Substitutions in an antibody Fv against a phage HTH_XRE domain protein

The target was an HTH_XRE domain containing protein from an uncultured Caudovirales phage: MTSLQFRALLEKHGLSQLAFARLANADPRLVRRWADKRRAHPLTMGAEMRILMALQSKGISSKAAP

The starting Fv, with its heavy chain (HC) and light chain (LC) each numbered sequentially, was: VH: QVQLQESGPGLVKPSETLSLTCTVSGGGSITSISFLGWIRQPPGKGLEWIGSIFDGVITSYNPSLKSRVTISVDTSKNQFSLKMNSMTAADTAVYYCARHILNFPYIPGRITLRIKSYWGQGTLVTVSS VL: QSALTQPPSVSGAPGQRVAISCTGSSASINSGFNVHWYQQLPRTAPKLLIYGNSKRPSGVPDRFSGSQSGTSASLVITGLQPEDEADYFCQSPYNSPFVAVFGTGTKVTVL

Predicted complex (target, then binder):
Amino acid sequence: MTSLQFRALLEKHGLSQLAFARLANADPRLVRRWADKRRAHPLTMGAEMRILMALQSKGISSKAAP
Amino acid sequence: QVQLQESGPGLVKPSETLSLTCTVSGGGSITSISFLGWIRQPPGKGLEWIGSIFDGVITSYNPSLKSRVTISVDTSKNQFSLKMNSMTAADTAVYYCARHILNFPYIPGRITLRIKSYWGQGTLVTVSS
Amino acid sequence: QSALTQPPSVSGAPGQRVAISCTGSSASINSGFNVHWYQQLPRTAPKLLIYGNSKRPSGVPDRFSGSQSGTSASLVITGLQPEDEADYFCQSPYNSPFVAVFGTGTKVTVL
Repeated sequence: MTSLQFRALLEKHGLSQLAFARLANADPRLVRRWADKRRAHPLTMGAEMRILMALQSKGISSKAAP
Repeated sequence: QVQLQESGPGLVKPSETLSLTCTVSGGGSITSISFLGWIRQPPGKGLEWIGSIFDGVITSYNPSLKSRVTISVDTSKNQFSLKMNSMTAADTAVYYCARHILNFPYIPGRITLRIKSYWGQGTLVTVSS
Repeated sequence: QSALTQPPSVSGAPGQRVAISCTGSSASINSGFNVHWYQQLPRTAPKLLIYGNSKRPSGVPDRFSGSQSGTSASLVITGLQPEDEADYFCQSPYNSPFVAVFGTGTKVTVL
């Protein structure tokens, strides 16, 4: 996954970087680096796993009981 | 009921480009949190994953095919497509489209992921002069 | 991208137990990734049989079970039935949760 793809993912879900960091339980500075337009290298497998888990958790939050 | 159907030519000449479309009926938008994928199977052989698009945004490809494969989505038609360049006889196969929907049933105190899998019937593509 | 290794065939009489191995690498099975299993009846599309290593979708009989350990996964069919004669494929992520690889496939023959 590239930073461009990650930014497109955030845009699709209407999530700011800060909102995503809260959803993913991640440091906002780390999420900013994932989204950085100057980032040349793809996101790591670890970052990809955290992103996938956070998106799955978003589905859980929308269906979960209090 | 979710149904997938592949469409496209059954015969392709060597060096030409294959173009297949998968039409998804039922089950709402295809850009939800799901994998939309293409898989092929040469006659009498095993399954080969070609690639997928996750959540309508994240495209990923089989590294051995990546240089000649493109997967795209047309949300207005509820369709996704495969384009494969430079076809050879080795690319003769049944081509399947598939959708894997991620579902989170509520279970107190745990995160439970369920997957619903839907496949098209497959379409035979023959590469021959 | 290397396919996951499966035995080409296994066989058993009705009522017997058969097991199918699926062997990968640390880039596939042993990286916290879940293994899926597909059943393919003759001239049909594959059908999801087991997901998340051991979970059965609705409508799959409990004689089908799955497990994962190390870089290997296993599908077990107990009480083998004539309708279980099919090809079986494992699937795992590879180096990424967004990249997949299938096993080489196993033909189950019911004697």

All structures, and all verdicts on whether a substitution helped, hurt or left binding alone, were computed rather than measured.

Round 1. With HC Phe54→Ile/Val57→Tyr/Phe104→Asn/Tyr106→Phe, predicted binding was weaker than for the starting design, which remained the parent. In CDR-H2, Phe54 had rested on target Leu52 and Leu55, and Val57 on target Ala8, Leu9 and Lys12. In CDR-H3, Phe104 had met target Gln56, Gly59 and Ile60, and Tyr106 had reached target Ala65. The variant could not be placed reliably. Losing the phenylalanine rings may have cost hydrophobic packing, but no single substitution could be blamed.

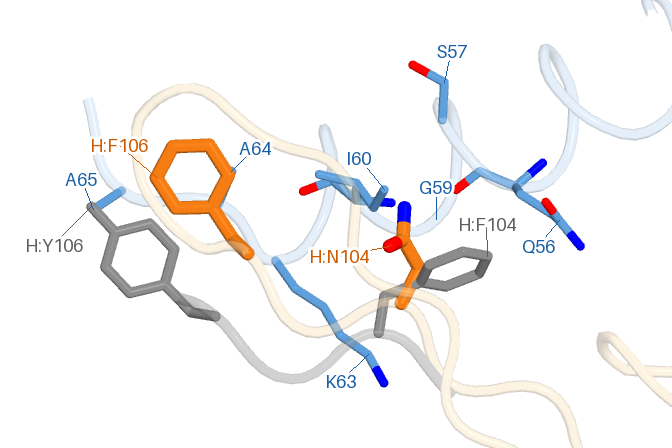
HC Phe104→Asn/Tyr106→Phe overlaid on the parent's pose near target Gln56, Gly59, Ile60 and Ala65, with old side chains gray, new ones orange and target residues blue. Each close-up shows one of several predicted models, with close polar atoms joined by dashes; some don't hold up in repeat predictions, and the text doesn't count them.

Round 2. HC Gly56→Gln, in CDR-H2, scored far below the parent and was dropped. The glycine had only grazed target Lys12, and the variant had no dependable pose. Glycine allows backbone angles that other residues resist, so it may have shaped the turn that presented its neighbors, HC Asp55 and Val57.

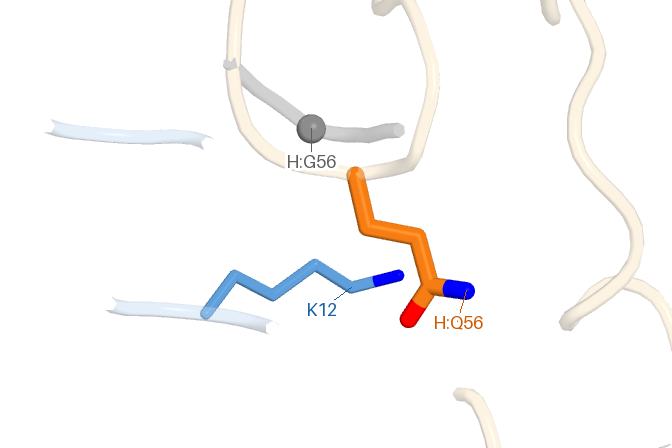
HC Gly56→Gln beside target Lys12.

Round 3. LC Phe98→Ser, in CDR-L3, was computed to be unfavorable and was not kept. The ring had lain against target Met1, Glu48 and Leu52. The new binding mode was uncertain, but a small polar serine probably could not cover these largely nonpolar surfaces.

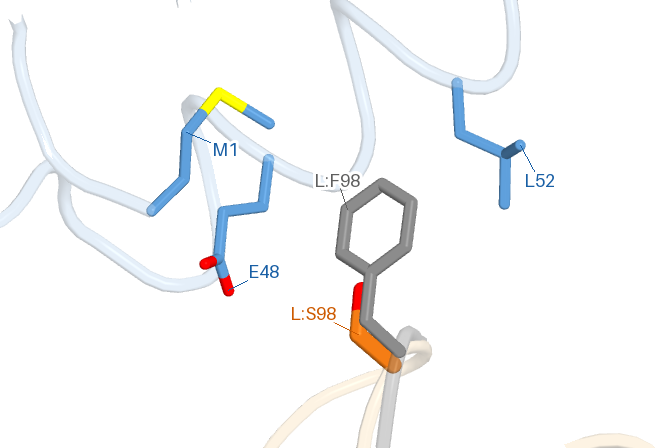
LC Phe98→Ser overlaid on the parent's pose, with target Met1, Glu48 and Leu52.

Round 4. HC Ile58→Leu, in CDR-H2, was predicted to destabilize the complex greatly, so the parent stood. Isoleucine had contacted target Met1 and Gln5, whereas the leucine variant found no convincing placement. The residues are equal in size and similarly hydrophobic, which suggested that shape mattered: isoleucine branches at the β-carbon, next to the backbone, and leucine one carbon farther out.

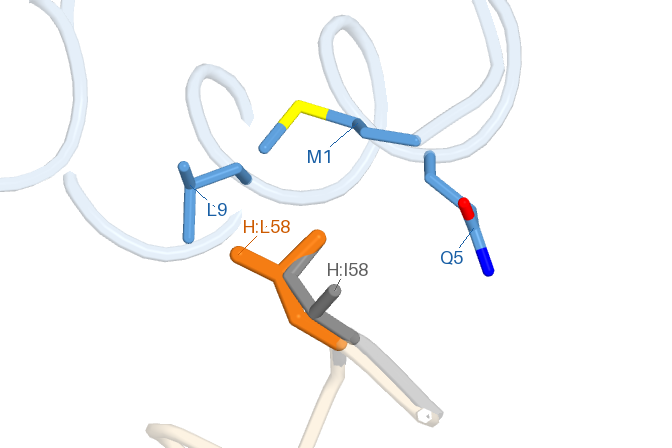
HC Ile58→Leu overlaid on the parent's pose, with target Met1, Gln5 and Leu9.

Round 5. HC Ile58→His ranked far lower than the parent and was discarded. Again no trustworthy pose emerged to compare with isoleucine's packing on target Met1 and Gln5. Histidine is flat and polar and, like leucine, lacks the β-branch that this position may have needed.

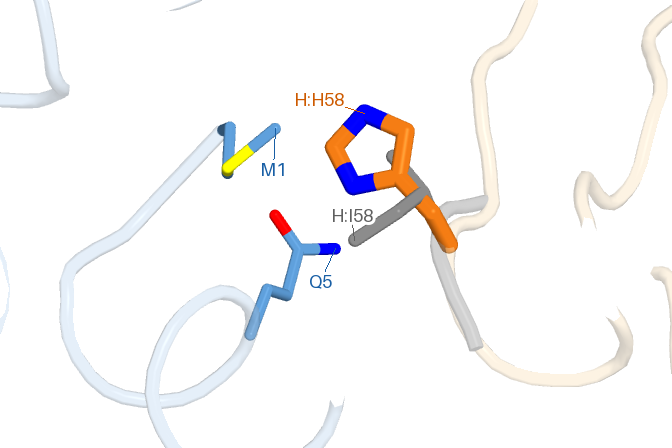
HC Ile58→His overlaid on the parent's pose, with target Met1 and Gln5.

Round 6. HC Ile33→Leu, in CDR-H1, made predicted binding much stronger, and the variant became the parent. Isoleucine had leaned on target His13, while leucine lay against target Leu55. Moving the branch outward plausibly gave a better fit to this nonpolar helix residue. The same swap thus had opposite effects at HC positions 33 and 58.

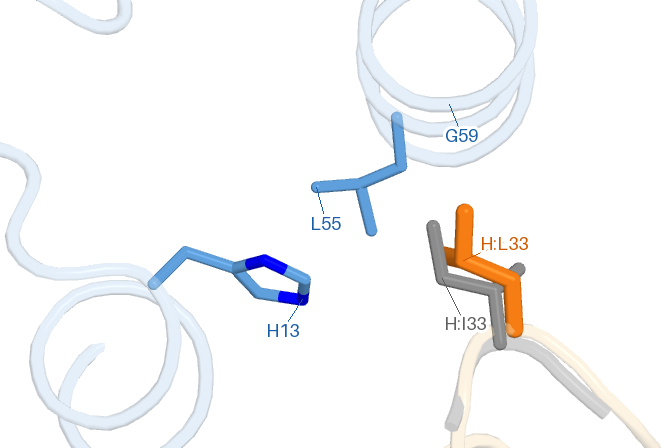
HC Ile33→Leu with target His13, Leu55 and Gly59.

Round 7. HC Thr112→Pro, in CDR-H3, scored above the parent and was carried forward. Neither residue made lasting contact with the target, but HC Leu33 now touched target His13 as well as Leu55. Proline restricts the backbone and may have steadied the loop, although the contacts did not establish a cause.

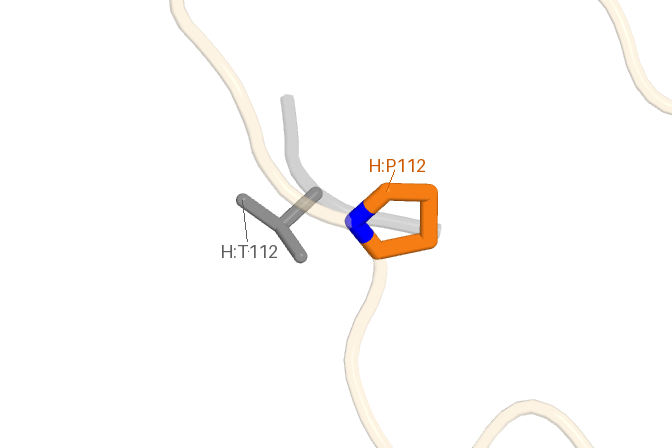
HC Thr112→Pro, with no target residue close enough to be drawn.

Round 8. HC Ser29→Leu/Ser32→Asn/Asp55→Lys/Val57→Thr was computed to be highly unfavorable and was set aside. In CDR-H1, Ser29 had made no consistent contact and Ser32 had only brushed target Lys12. Asp55 had packed against target Leu9 and Lys12, formed a salt bridge and a backbone hydrogen bond with Lys12, and hydrogen-bonded to target His13. The variant's pose was unresolved. Lysine would have put a positive charge beside target Lys12, and threonine a hydroxyl where Val57 had met target Ala8 and Leu9, but their effects could not be separated.

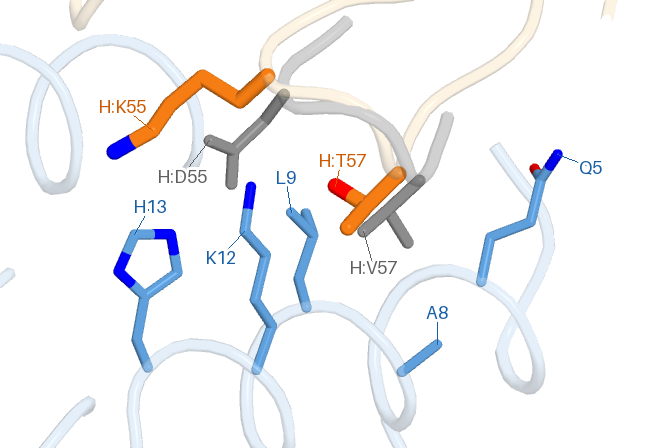
HC Asp55→Lys/Val57→Thr overlaid on the parent's pose, with target Ala8, Leu9, Lys12 and His13.

Round 9. Predicted binding was far weaker with HC Asp55→Gly alone, and the parent was retained. No reliable pose was obtained. Glycine introduced neither bulk nor a repelling charge, so the aspartate itself appeared important, probably through its carboxylate's pairing with target Lys12 and His13.

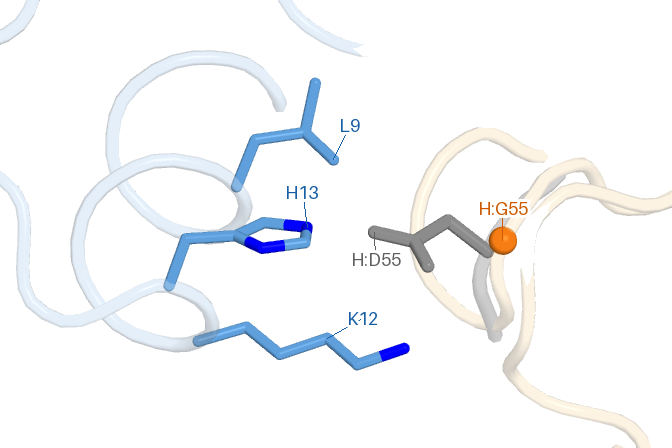
HC Asp55→Gly overlaid on the parent's pose, with target Leu9, Lys12 and His13.

Round 10. HC Asp55→Glu/Ile58→Arg with LC Phe33→Tyr/Phe98→Leu scored far below the parent and went no further. Glutamate kept the charge facing target Lys12 but lengthened its reach, and arginine replaced the β-branched residue near target Gln5. LC Phe33 in CDR-L1, which had lain on target Met45 and Met49, gained a hydroxyl, and LC Phe98 lost the ring that had met target Leu52. With the pose uncertain, any of these could have contributed.

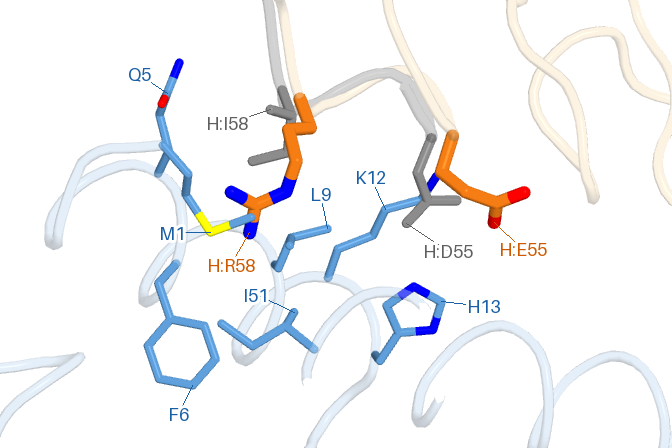
HC Asp55→Glu/Ile58→Arg overlaid on the parent's pose, with target Met1, Gln5, Leu9, Lys12 and His13.

Round 11. HC Leu33→Tyr ranked lower than the parent, so leucine stayed. Tyrosine kept the contacts with target His13 and Leu55 and also reached target Gly59. Touching more of the target was not enough, perhaps because the rigid ring, like the earlier isoleucine, fitted less well than leucine.

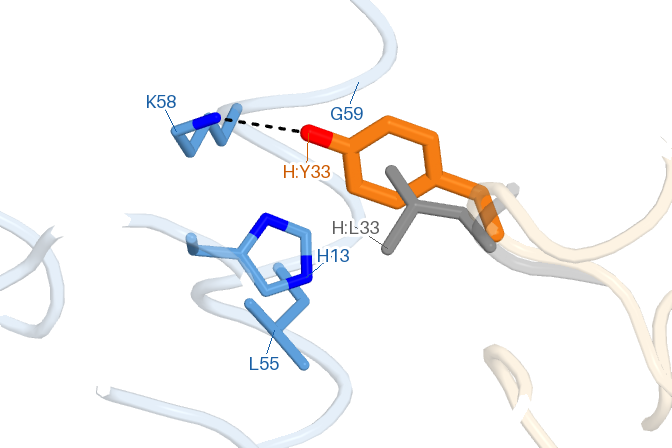
HC Leu33→Tyr with target His13, Leu55, Lys58 and Gly59.

Round 12. HC Thr59→Tyr, in CDR-H2, was predicted to destabilize the complex strongly and was rejected. The parent had a backbone hydrogen bond between this position and target Gln5, which dwindled to a glancing contact with tyrosine. The bulky ring may have shifted the main chain out of bonding position.

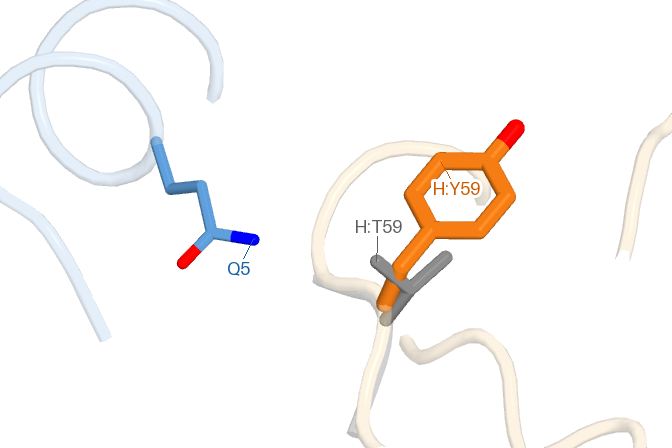
HC Thr59→Tyr beside target Gln5.

Round 13. HC Ile58→Val/Pro105→Ile/Tyr106→Phe with LC Pro97→Leu was computed to be favorable and became the new parent. The pose shifted. HC Val58, still β-branched, contacted target Gln5 and Leu9 instead of Met1 and Gln5. In CDR-H3, Pro105 had touched target Leu52 and Met53, but Ile105 made no steady contact, nor did either residue at position 106. In CDR-L3, Leu97 kept proline's contacts with target Glu48 and Met49 and exchanged target Leu52 for Met45. It also formed a backbone hydrogen bond to Glu48, plausibly through the amide hydrogen that proline lacks. Elsewhere, HC Phe54 gained target Leu9 and HC Phe104 gained target Met49 and Leu52, while HC Leu33 lost target His13 and LC Phe33 lost target Met45. The credit belonged to the set as a whole.

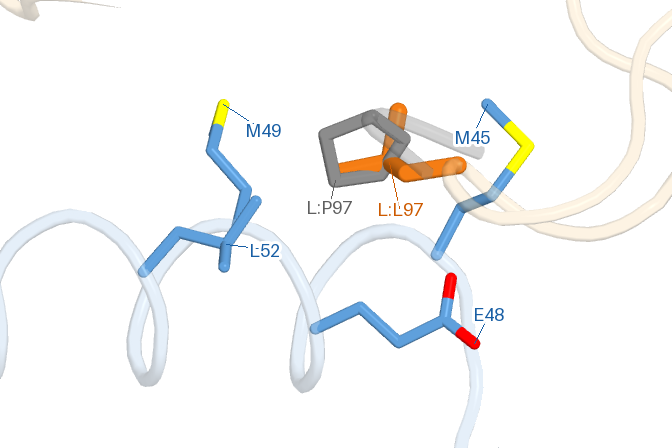
LC Pro97→Leu with target Met45, Glu48, Met49 and Leu52.

Round 14. HC Arg110→Gly, in CDR-H3, left predicted binding essentially unchanged and was not adopted. Neither residue engaged the target steadily, which suggested that the arginine's length and charge contributed little.

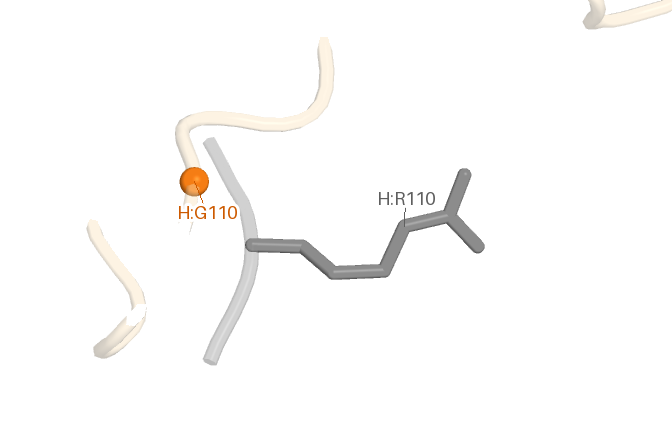
HC Arg110→Gly, with no target residue close enough to be drawn.

Round 15. LC Ser96→Asn, in CDR-L3, scored below the parent, which was kept. Serine had hydrogen-bonded to target Glu48, whereas asparagine only skimmed target Met1 and Glu48. HC Leu33 picked up target Gln56 and LC Phe33 regained target Met45, but this apparently did not offset the lost bond.

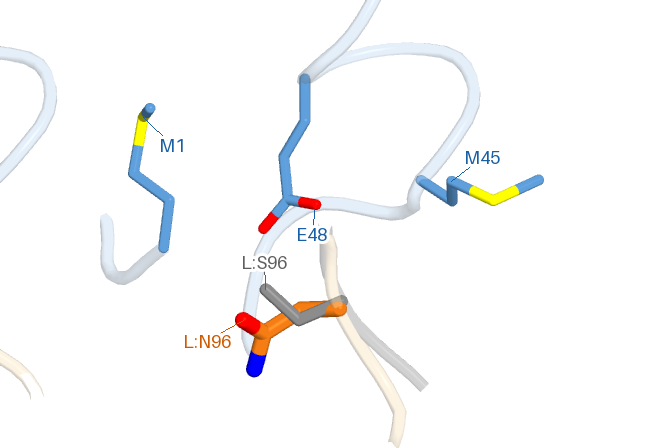
LC Ser96→Asn with target Met1, Met45 and Glu48.

The best design came from round 13 and carried HC Ile33→Leu/Ile58→Val/Pro105→Ile/Tyr106→Phe/Thr112→Pro and LC Pro97→Leu. Its interface was modelled with confidence, and its predicted binding was far stronger than that of the starting Fv.

Its sequence was: VH: QVQLQESGPGLVKPSETLSLTCTVSGGGSITSLSFLGWIRQPPGKGLEWIGSIFDGVVTSYNPSLKSRVTISVDTSKNQFSLKMNSMTAADTAVYYCARHILNFIFIPGRIPLRIKSYWGQGTLVTVSS VL: QSALTQPPSVSGAPGQRVAISCTGSSASINSGFNVHWYQQLPRTAPKLLIYGNSKRPSGVPDRFSGSQSGTSASLVITGLQPEDEADYFCQSPYNSLFVAVFGTGTKVTVL

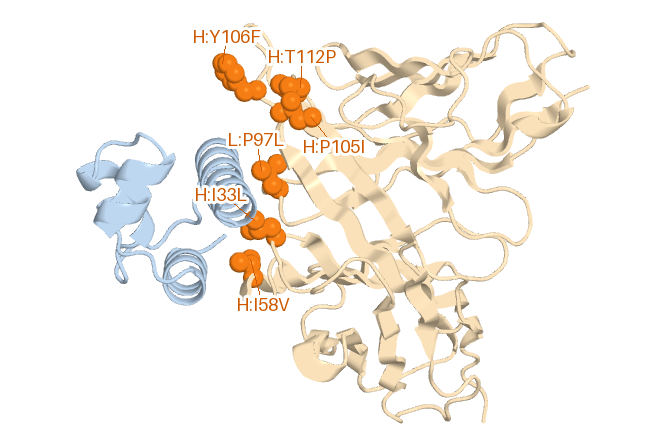
The whole final complex, with the target pale blue, the binder pale orange and side chains that differ from the start as orange spheres.

Along the target helix running through Gln5 to His13, the predictions favored a precisely shaped CDR-H2. This meant HC Asp55 facing target Lys12 and His13, glycine at HC 56, β-branched valine or isoleucine at HC 58, and HC Thr59 with its backbone bond to target Gln5. HC Val57 and the backbone of HC Thr31 also engaged this helix.

Along the target's helical stretch from Met45 to Gln56, they favored mostly nonpolar cover. HC Leu33 lay on target Leu55, the rings of HC Phe54, HC Phe104 and LC Phe98 on target Leu52, and LC Phe33 and Leu97 on target Met49, although only HC 33 and LC 98 were tested singly. The charged target Glu48 was met by the small hydroxyl of LC Ser96 and the backbone of LC Leu97. Away from the interface, proline was favored at HC 112.

The predictions argued against removing the HC 55 carboxylate, placing leucine or histidine at HC 58, or trading the LC 98 ring for serine. They also disfavored the larger side chains tried at HC 33, HC 56, HC 59 and LC 96, even where new contacts appeared.